The target is a bacterial HTH asnC-type domain-containing protein, possibly one domain of a longer chain. Its site combines a helical face with neighboring strands and a loop, offering both nonpolar and charged side chains.

Target sequence: MAPSKKPKVELDRFDLAILAILQKDNTTPQRQIGEAVNLSAPAVQRRIKRMEETGVIRANVALIDPVSVNQALTILVEVEVESEQIALLDAAKAAFTAAPEVQQCYYVTGDVDFMLVVIVPTMADYEAFTRRMFFGNANIKRFRTFVTMDPVKVGLSVPI

The starting design is a 93-residue minibinder that meets this site with helices 2 and 3.

Starting sequence: MEEVIRAAKEVLKAAKNGESPEKILRLIRKLVKEANRKQGEMSEEDKKLLLIRIQWDFAVGYLDLLHASPGEREEIVKAIIENAEEYLKELES

Predicted starting complex, target first:
Amino acid sequence: MAPSKKPKVELDRFDLAILAILQKDNTTPQRQIGEAVNLSAPAVQRRIKRMEETGVIRANVALIDPVSVNQALTILVEVEVESEQIALLDAAKAAFTAAPEVQQCYYVTGDVDFMLVVIVPTMADYEAFTRRMFFGNANIKRFRTFVTMDPVKVGLSVPI
Amino acid sequence: MEEVIRAAKEVLKAAKNGESPEKILRLIRKLVKEANRKQGEMSEEDKKLLLIRIQWDFAVGYLDLLHASPGEREEIVKAIIENAEEYLKELES
Repeated sequence: MAPSKKPKVELDRFDLAILAILQKDNTTPQRQIGEAVNLSAPAVQRRIKRMEETGVIRANVALIDPVSVNQALTILVEVEVESEQIALLDAAKAAFTAAPEVQQCYYVTGDVDFMLVVIVPTMADYEAFTRRMFFGNANIKRFRTFVTMDPVKVGLSVPI
Repeated sequence: MEEVIRAAKEVLKAAKNGESPEKILRLIRKLVKEANRKQGEMSEEDKKLLLIRIQWDFAVGYLDLLHASPGEREEIVKAIIENAEEYLKELES
């Protein structure tokens, strides 16, 4: 993906060390981070604020176990569209972005166009989702469902 | 659909005959793989959703049997038999 026109952010070794700590435990007090990376707490705070403002830190959110909130199914879906016209692809991206069941959506290379990670409470809820999003959409040529048997490693961590 | 029906019948036969958990697990994996392949090709809504339900229900049965203690196996195998009979009725109707 070509970068947008927004400026690139340069990160030094302290920024990266702070990010590594925060990615493991975002509740780590800034004083404790400072002791670990050899910076004062105010210096850590300024660096974190800058990384939030510039989008290096994209969000501060809790990671929730889906089963604990009765979202028992994680389902991977391959999607092929009928037409690749830019307007229709943008409409598909917008629809998947807006769907609360879709945790992740990737526009991919290959014989399929999108890869989805879908989280729902039950198979009946998944069937309703497919009727709304796939069977009810003329631009969906076909889809293929993979029901997750074991979420062996699930996370959004970035190697640093 | 014939490959899925045959695979389901193999699961049913092995489970009813009291065959080893190891063999039942292998046959369930075969069934789930056949159902997945066929639903990827299937355009008809009711048949596609049936194949997706088969994938889910037998994946649950697989995991239950895989993690079962010896005392739990009989009840889990009974549930697998019931699922296979119900789905075969739908597949062959």

All structures and effects here come from computational prediction, not measurement. Each candidate is made from the running best, initially the starting design, and compared with it. Substitutions are always in the binder.

## Candidate 1

Q: Would G40A, K48E, I52M and Q55V strengthen the binder's predicted grip?

A: No, they weaken it greatly. The model cannot place this variant reliably, so only the old contacts are known. In helix 3, K48 lies against target F135 and F143 and hydrogen-bonds to the F143 backbone, while I52 nestles among target M123, Y126 and T145. G40 and Q55 only graze the site. Reversing a charge and reshaping a nonpolar contact could each hurt.

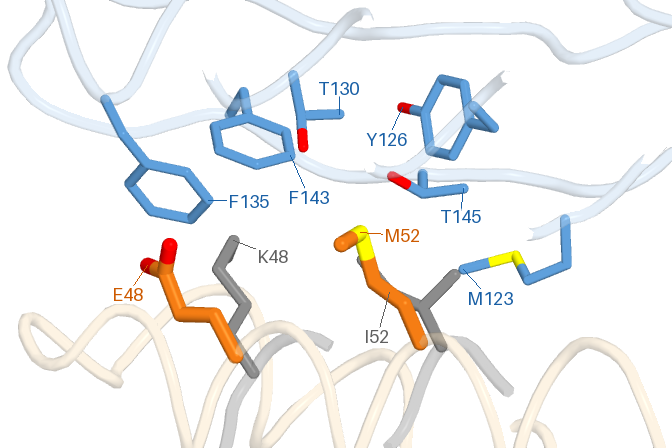
Binder I52M and K48E are shown near target M123, Y126, F135 and F143, with old side chains gray, new ones orange and target residues blue. Each close-up shows one of several predicted models, with close polar atoms joined by dashes; the discussion ignores those that don't recur across predictions.

## Candidate 2

Q: Do R37K, E45D, R53E and A59H sacrifice predicted binding strength?

A: Yes, a great deal, and no dependable complex emerges. In the running best, helix 3 forms salt bridges from E45 to target R131 and from R53 to target E127. Aspartate shortens the reach at 45, and glutamate at 53 would face a like charge. Histidine may also crowd target M149.

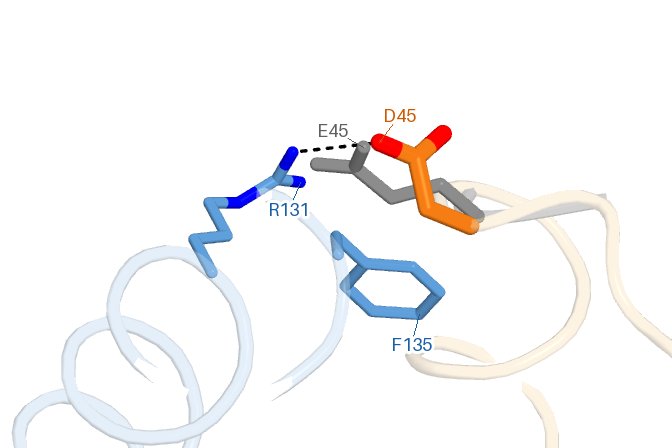
Binder E45D is shown with target R131 and F135.

## Candidate 3

Q: Should the Q39I, E45I variant be expected to bind worse than the running best?

A: Yes, far worse, with its position left uncertain. Q39, in helix 2, hydrogen-bonds to the backbone of target T145. Isoleucine's side chain can supply neither that bond nor E45's salt bridge, a plausible reason for the drop.

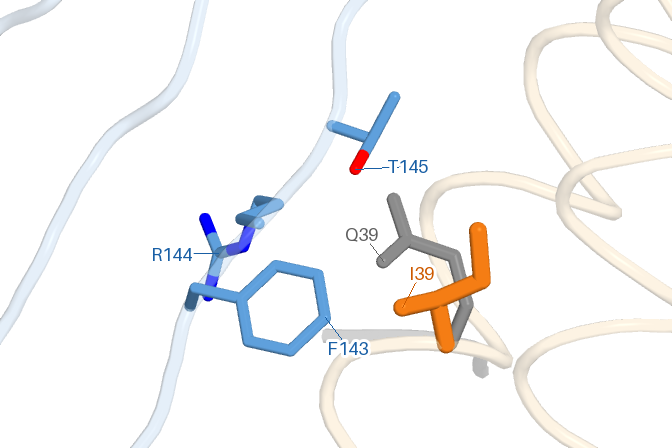
Binder Q39I is shown with target F143, R144 and T145.

## Candidate 4

Q: Would the R29H, M42E, A59S, L63Y variant bind weaker than the running best, or stronger?

A: Stronger, by prediction, and it becomes the running best. In helix 3, S59 keeps alanine's contact with target M149, while Y63 touches both M149 and D150, where leucine reached only M149. H29 in helix 2 and E42 in the loop make no lasting contact. The larger ring may cover the target loop better, though no substitution is isolated.

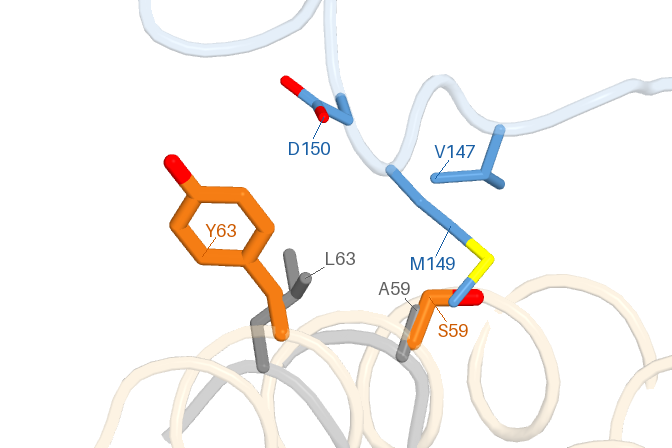
Binder L63Y and A59S are shown with target V147, M149 and D150.

## Candidate 5

Q: In which direction do S43I, E45F, W56I and S59R shift predicted affinity?

A: Sharply downward. F45 spreads over target T130, R131, F135 and F143 but gives up its salt bridge, and binder K48 and L49 lose F135. In helix 3, I56 keeps tryptophan's contacts with target L73, M123 and V147, and R59 adds a hydrogen bond to the target T148 backbone. Loop residue I43 stays clear. New salt bridges form elsewhere, yet apparently cannot offset the disturbance.

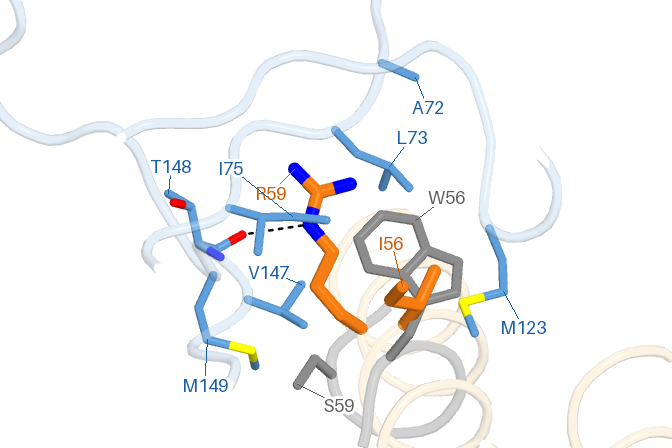
Binder W56I and S59R are shown with target L73, M123, V147, T148 and M149.

## Candidate 6

Q: What is the expected affinity change for E45T with W56M?

A: A decrease. T45 still touches target F135 but has no charge to pair with R131. M56 reaches the same nonpolar residues as tryptophan, though a flexible chain may fill the space less well than a broad ring.

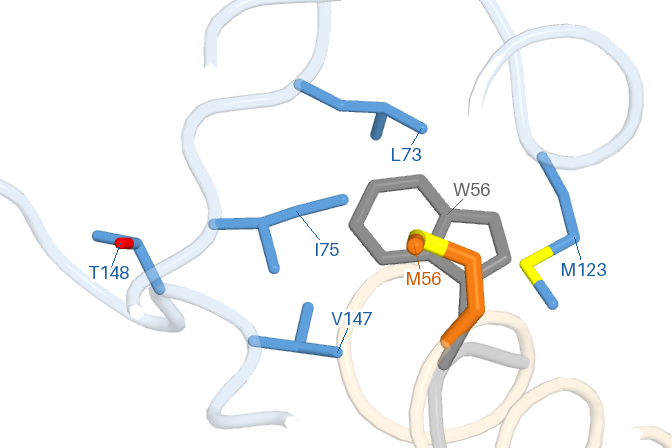
Binder W56M is shown with target L73, I75, M123 and V147.

## Candidate 7

Q: Would E45K and Y63W strengthen the modelled grip?

A: No, they weaken it. W63 retains tyrosine's contacts with target M149 and D150. K45 keeps F135 but replaces the salt bridge with a positive charge near target R131, making it the likelier culprit.

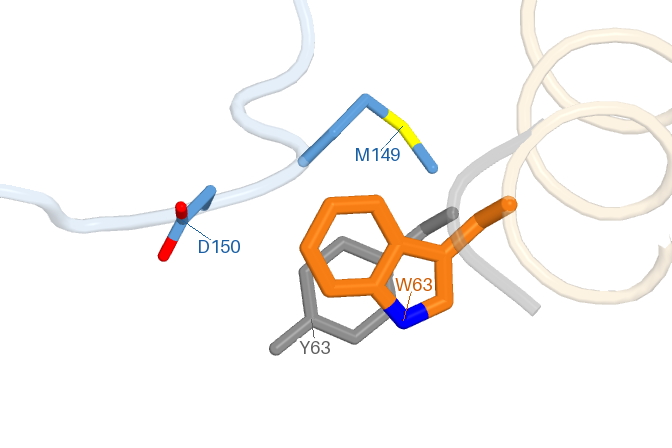
Binder Y63W is shown with target M149 and D150.

## Candidate 8

Q: Do E45D and Q55R sacrifice predicted strength?

A: Yes, heavily, and the variant finds no reliable placement. In the running best, Q55 of helix 3 hydrogen-bonds to the target T145 backbone and rests against V147, where arginine may be too long. D45 keeps its charge but may fall short of target R131.

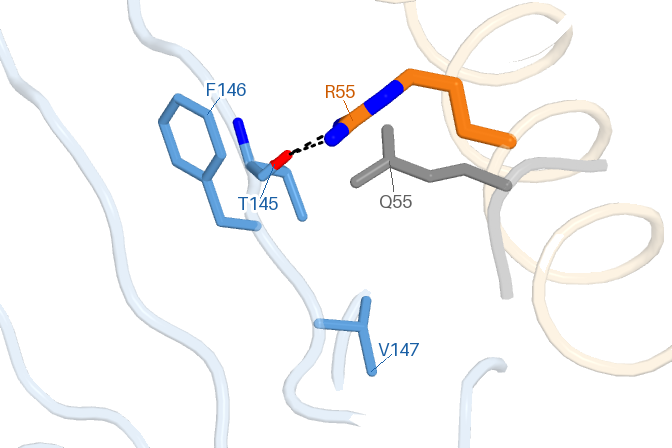
Binder Q55R is shown with target T145, F146 and V147.

## Candidate 9

Q: Should the E41K, V60K variant be expected to bind worse than the running best?

A: No, it should bind better, and it becomes the running best. Neither position, in helices 2 and 3 respectively, touches the target steadily before or after. Elsewhere, binder H29 and V32 gain target M149 and R53 gains M123, while W56 loses V147 and Y63 loses D150. Any benefit seems indirect, and the contacts do not explain how it arises.

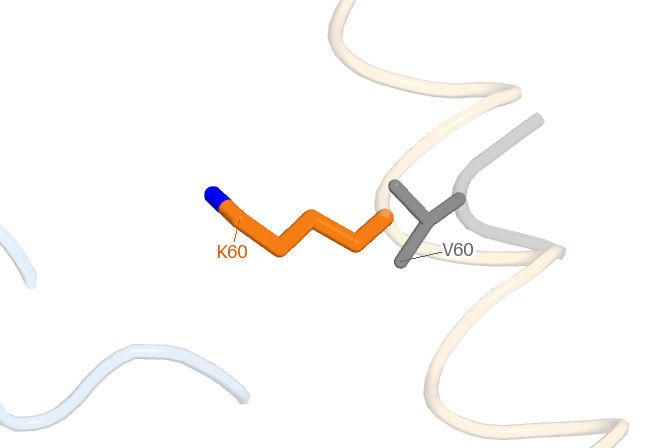
Binder V60K is shown, with no target residue close enough to draw.

## Candidate 10

Q: Would the H29R, W56Y, S59A, K60P variant bind weaker or stronger?

A: Much weaker, the model predicts. W56 now spans target L73, I75, V120, T122 and M123, whereas tyrosine keeps only L73 and M123. R29 loses target M149, and A59 loses V147 and just brushes M149. P60 makes no lasting contact, but proline may distort helix 3.

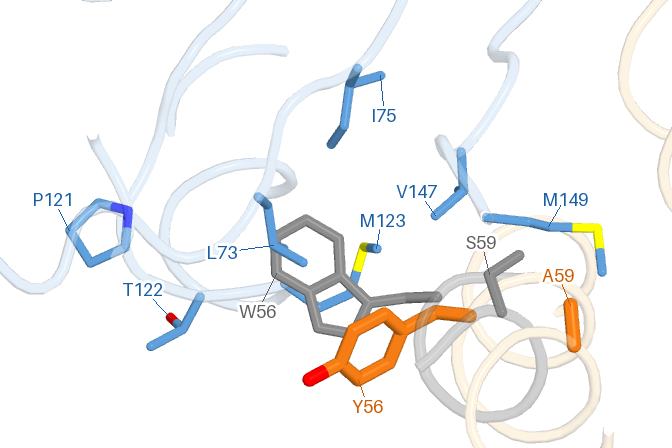
Binder W56Y and S59A are shown with target L73, I75, M123, V147 and M149.

## Candidate 11

Q: In which direction do R37K and A79V shift predicted affinity?

A: Neither to speak of, so the running best stays. Position 37, in helix 2, skims target R144 with either positive side chain, and position 79, in helix 4, stays off the interface.

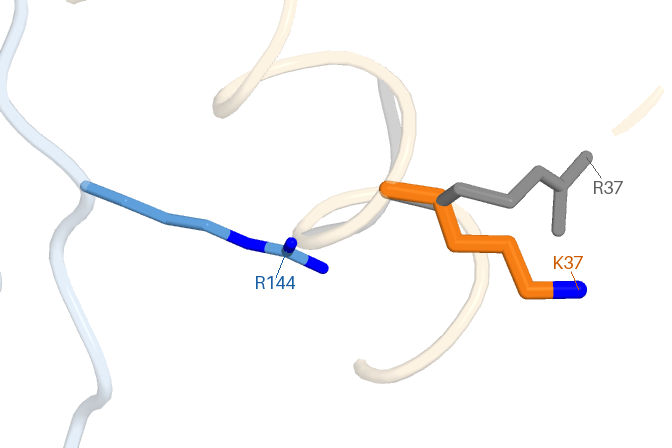
Binder R37K is shown with target R144.

## Candidate 12

Q: What is the expected affinity change for V32T, K48R, L49N and R53F?

A: A large decrease, with no trustworthy complex. In the running best, V32 touches target M149, and L49 in helix 3 lies against target E127 and F135. Polar replacements may suit these contacts poorly. F53 cannot form a salt bridge with E127, and R48 may not reproduce lysine's fit at F143.

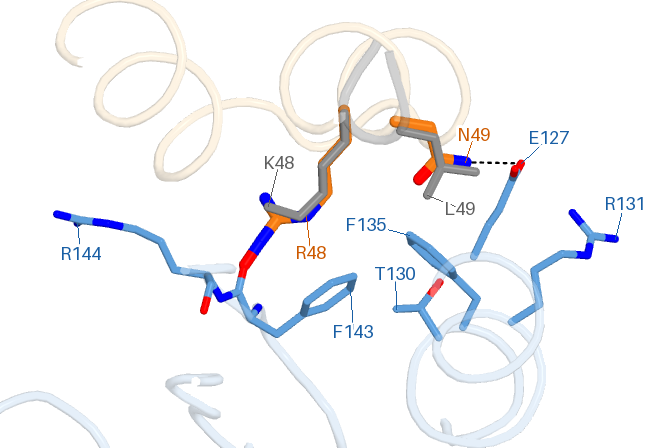
Binder L49N and K48R are shown with target E127, F135 and F143.

## Candidate 13

Q: Would N36D, I52H, W56L and H67A strengthen the predicted grip?

A: No, they weaken it severely, leaving the binder's placement unresolved. N36, in helix 2, hydrogen-bonds to target R144 and the T145 backbone, and aspartate lacks its side-chain donor. Histidine brings polarity to I52's largely nonpolar niche, and leucine offers less surface than W56. H67 was only marginally near target D150.

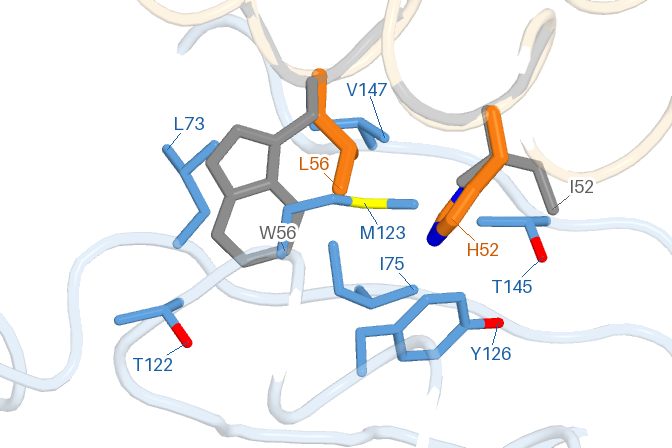
Binder W56L and I52H are laid onto the earlier design's pose, near target L73, I75, M123 and Y126.

## Candidate 14

Q: Do R37K and I76V sacrifice predicted strength?

A: No, strength is roughly preserved, and the running best stays. K37 keeps arginine's glancing approach to target R144, and position 76 in helix 4 makes no steady target contact either way.

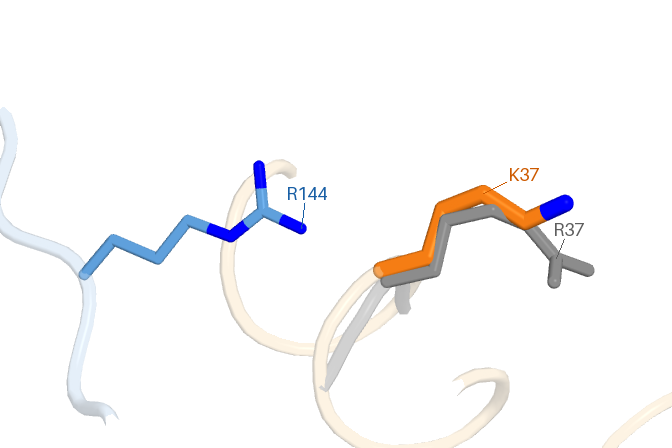
Binder R37K is shown beside target R144.

## Candidate 15

Q: Should the N36M, Q39Y, W56T, S59M variant be expected to bind worse than the running best?

A: Yes, far worse, and its pose is uncertain. The substitutions remove the amides that bond to the target T145 backbone, shrink position 56 and add bulk beside target V147 and M149. Any of these could contribute.

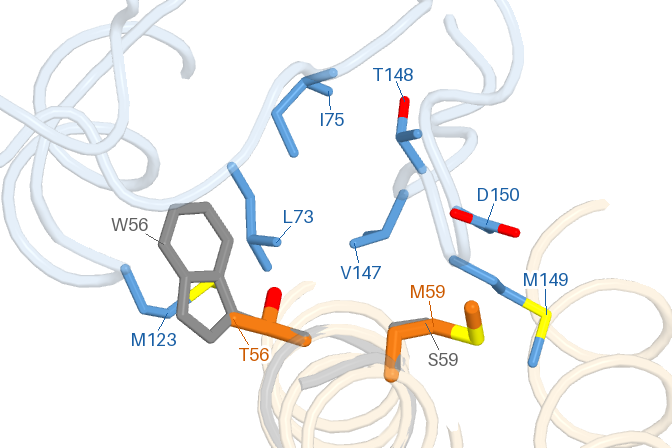
Binder W56T and S59M are laid onto the earlier design's pose, near target L73, M123, V147 and M149.

## Candidate 16

Q: Would the E75A, K78R variant bind weaker or stronger?

A: Probably neither, as predicted binding is roughly equal, and the running best stays. Both positions sit in helix 4, off the interface. Binder L66 loses its contact with target D150 at no evident cost.

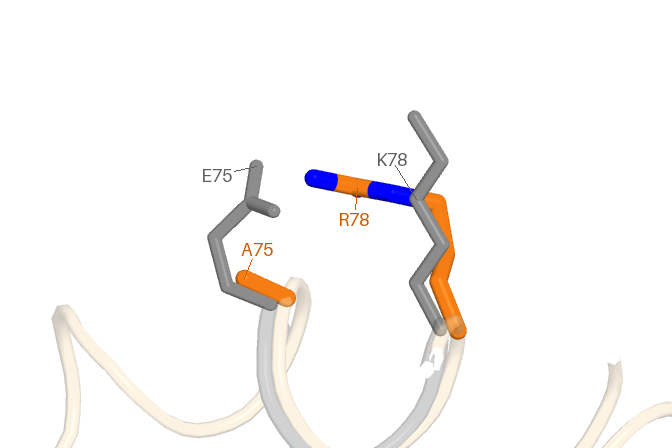
Binder E75A and K78R are shown, with no target residue close enough to draw.

## What the predictions favor

The overall best is candidate 9, which carries R29H, E41K, M42E, A59S, V60K and L63Y. It is predicted to bind better than the start, with a confidently modelled interface.

Final sequence: MEEVIRAAKEVLKAAKNGESPEKILRLIHKLVKEANRKQGKESEEDKKLLLIRIQWDFSKGYYDLLHASPGEREEIVKAIIENAEEYLKELES

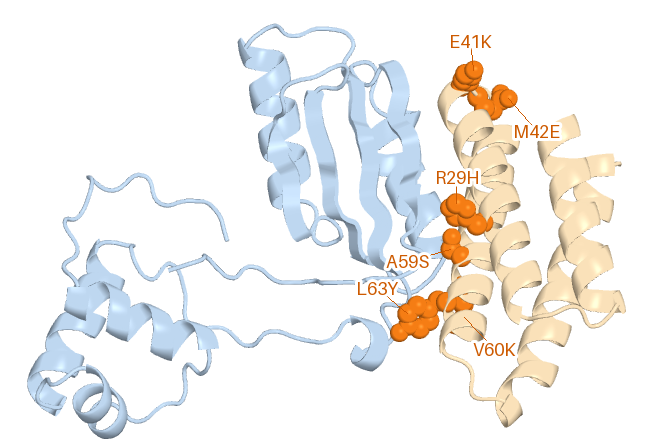
The final complex shows the target in pale blue, the binder in pale orange and side chains that differ from the start as orange spheres.

Because substitutions came in groups, each preference is an inference. The predictions favor a broad aromatic at binder position 56 against target L73, I75 and M123, with nonpolar I52 and L49 along the target helix. They favor glutamate at 45 facing target R131, arginine at 53 facing E127, lysine at 48 beside F143, and amides at 36 and 39 for the T145 backbone. Along the target's V147 to P151 stretch, they favor a small residue at binder position 59 and tyrosine at 63.

The changes to avoid are breaking those charge pairs, shrinking W56, crowding position 59 and putting proline in helix 3. Every candidate that replaces E45 or W56 is predicted to bind worse, whereas R37K and the helix 4 substitutions tried appear neutral.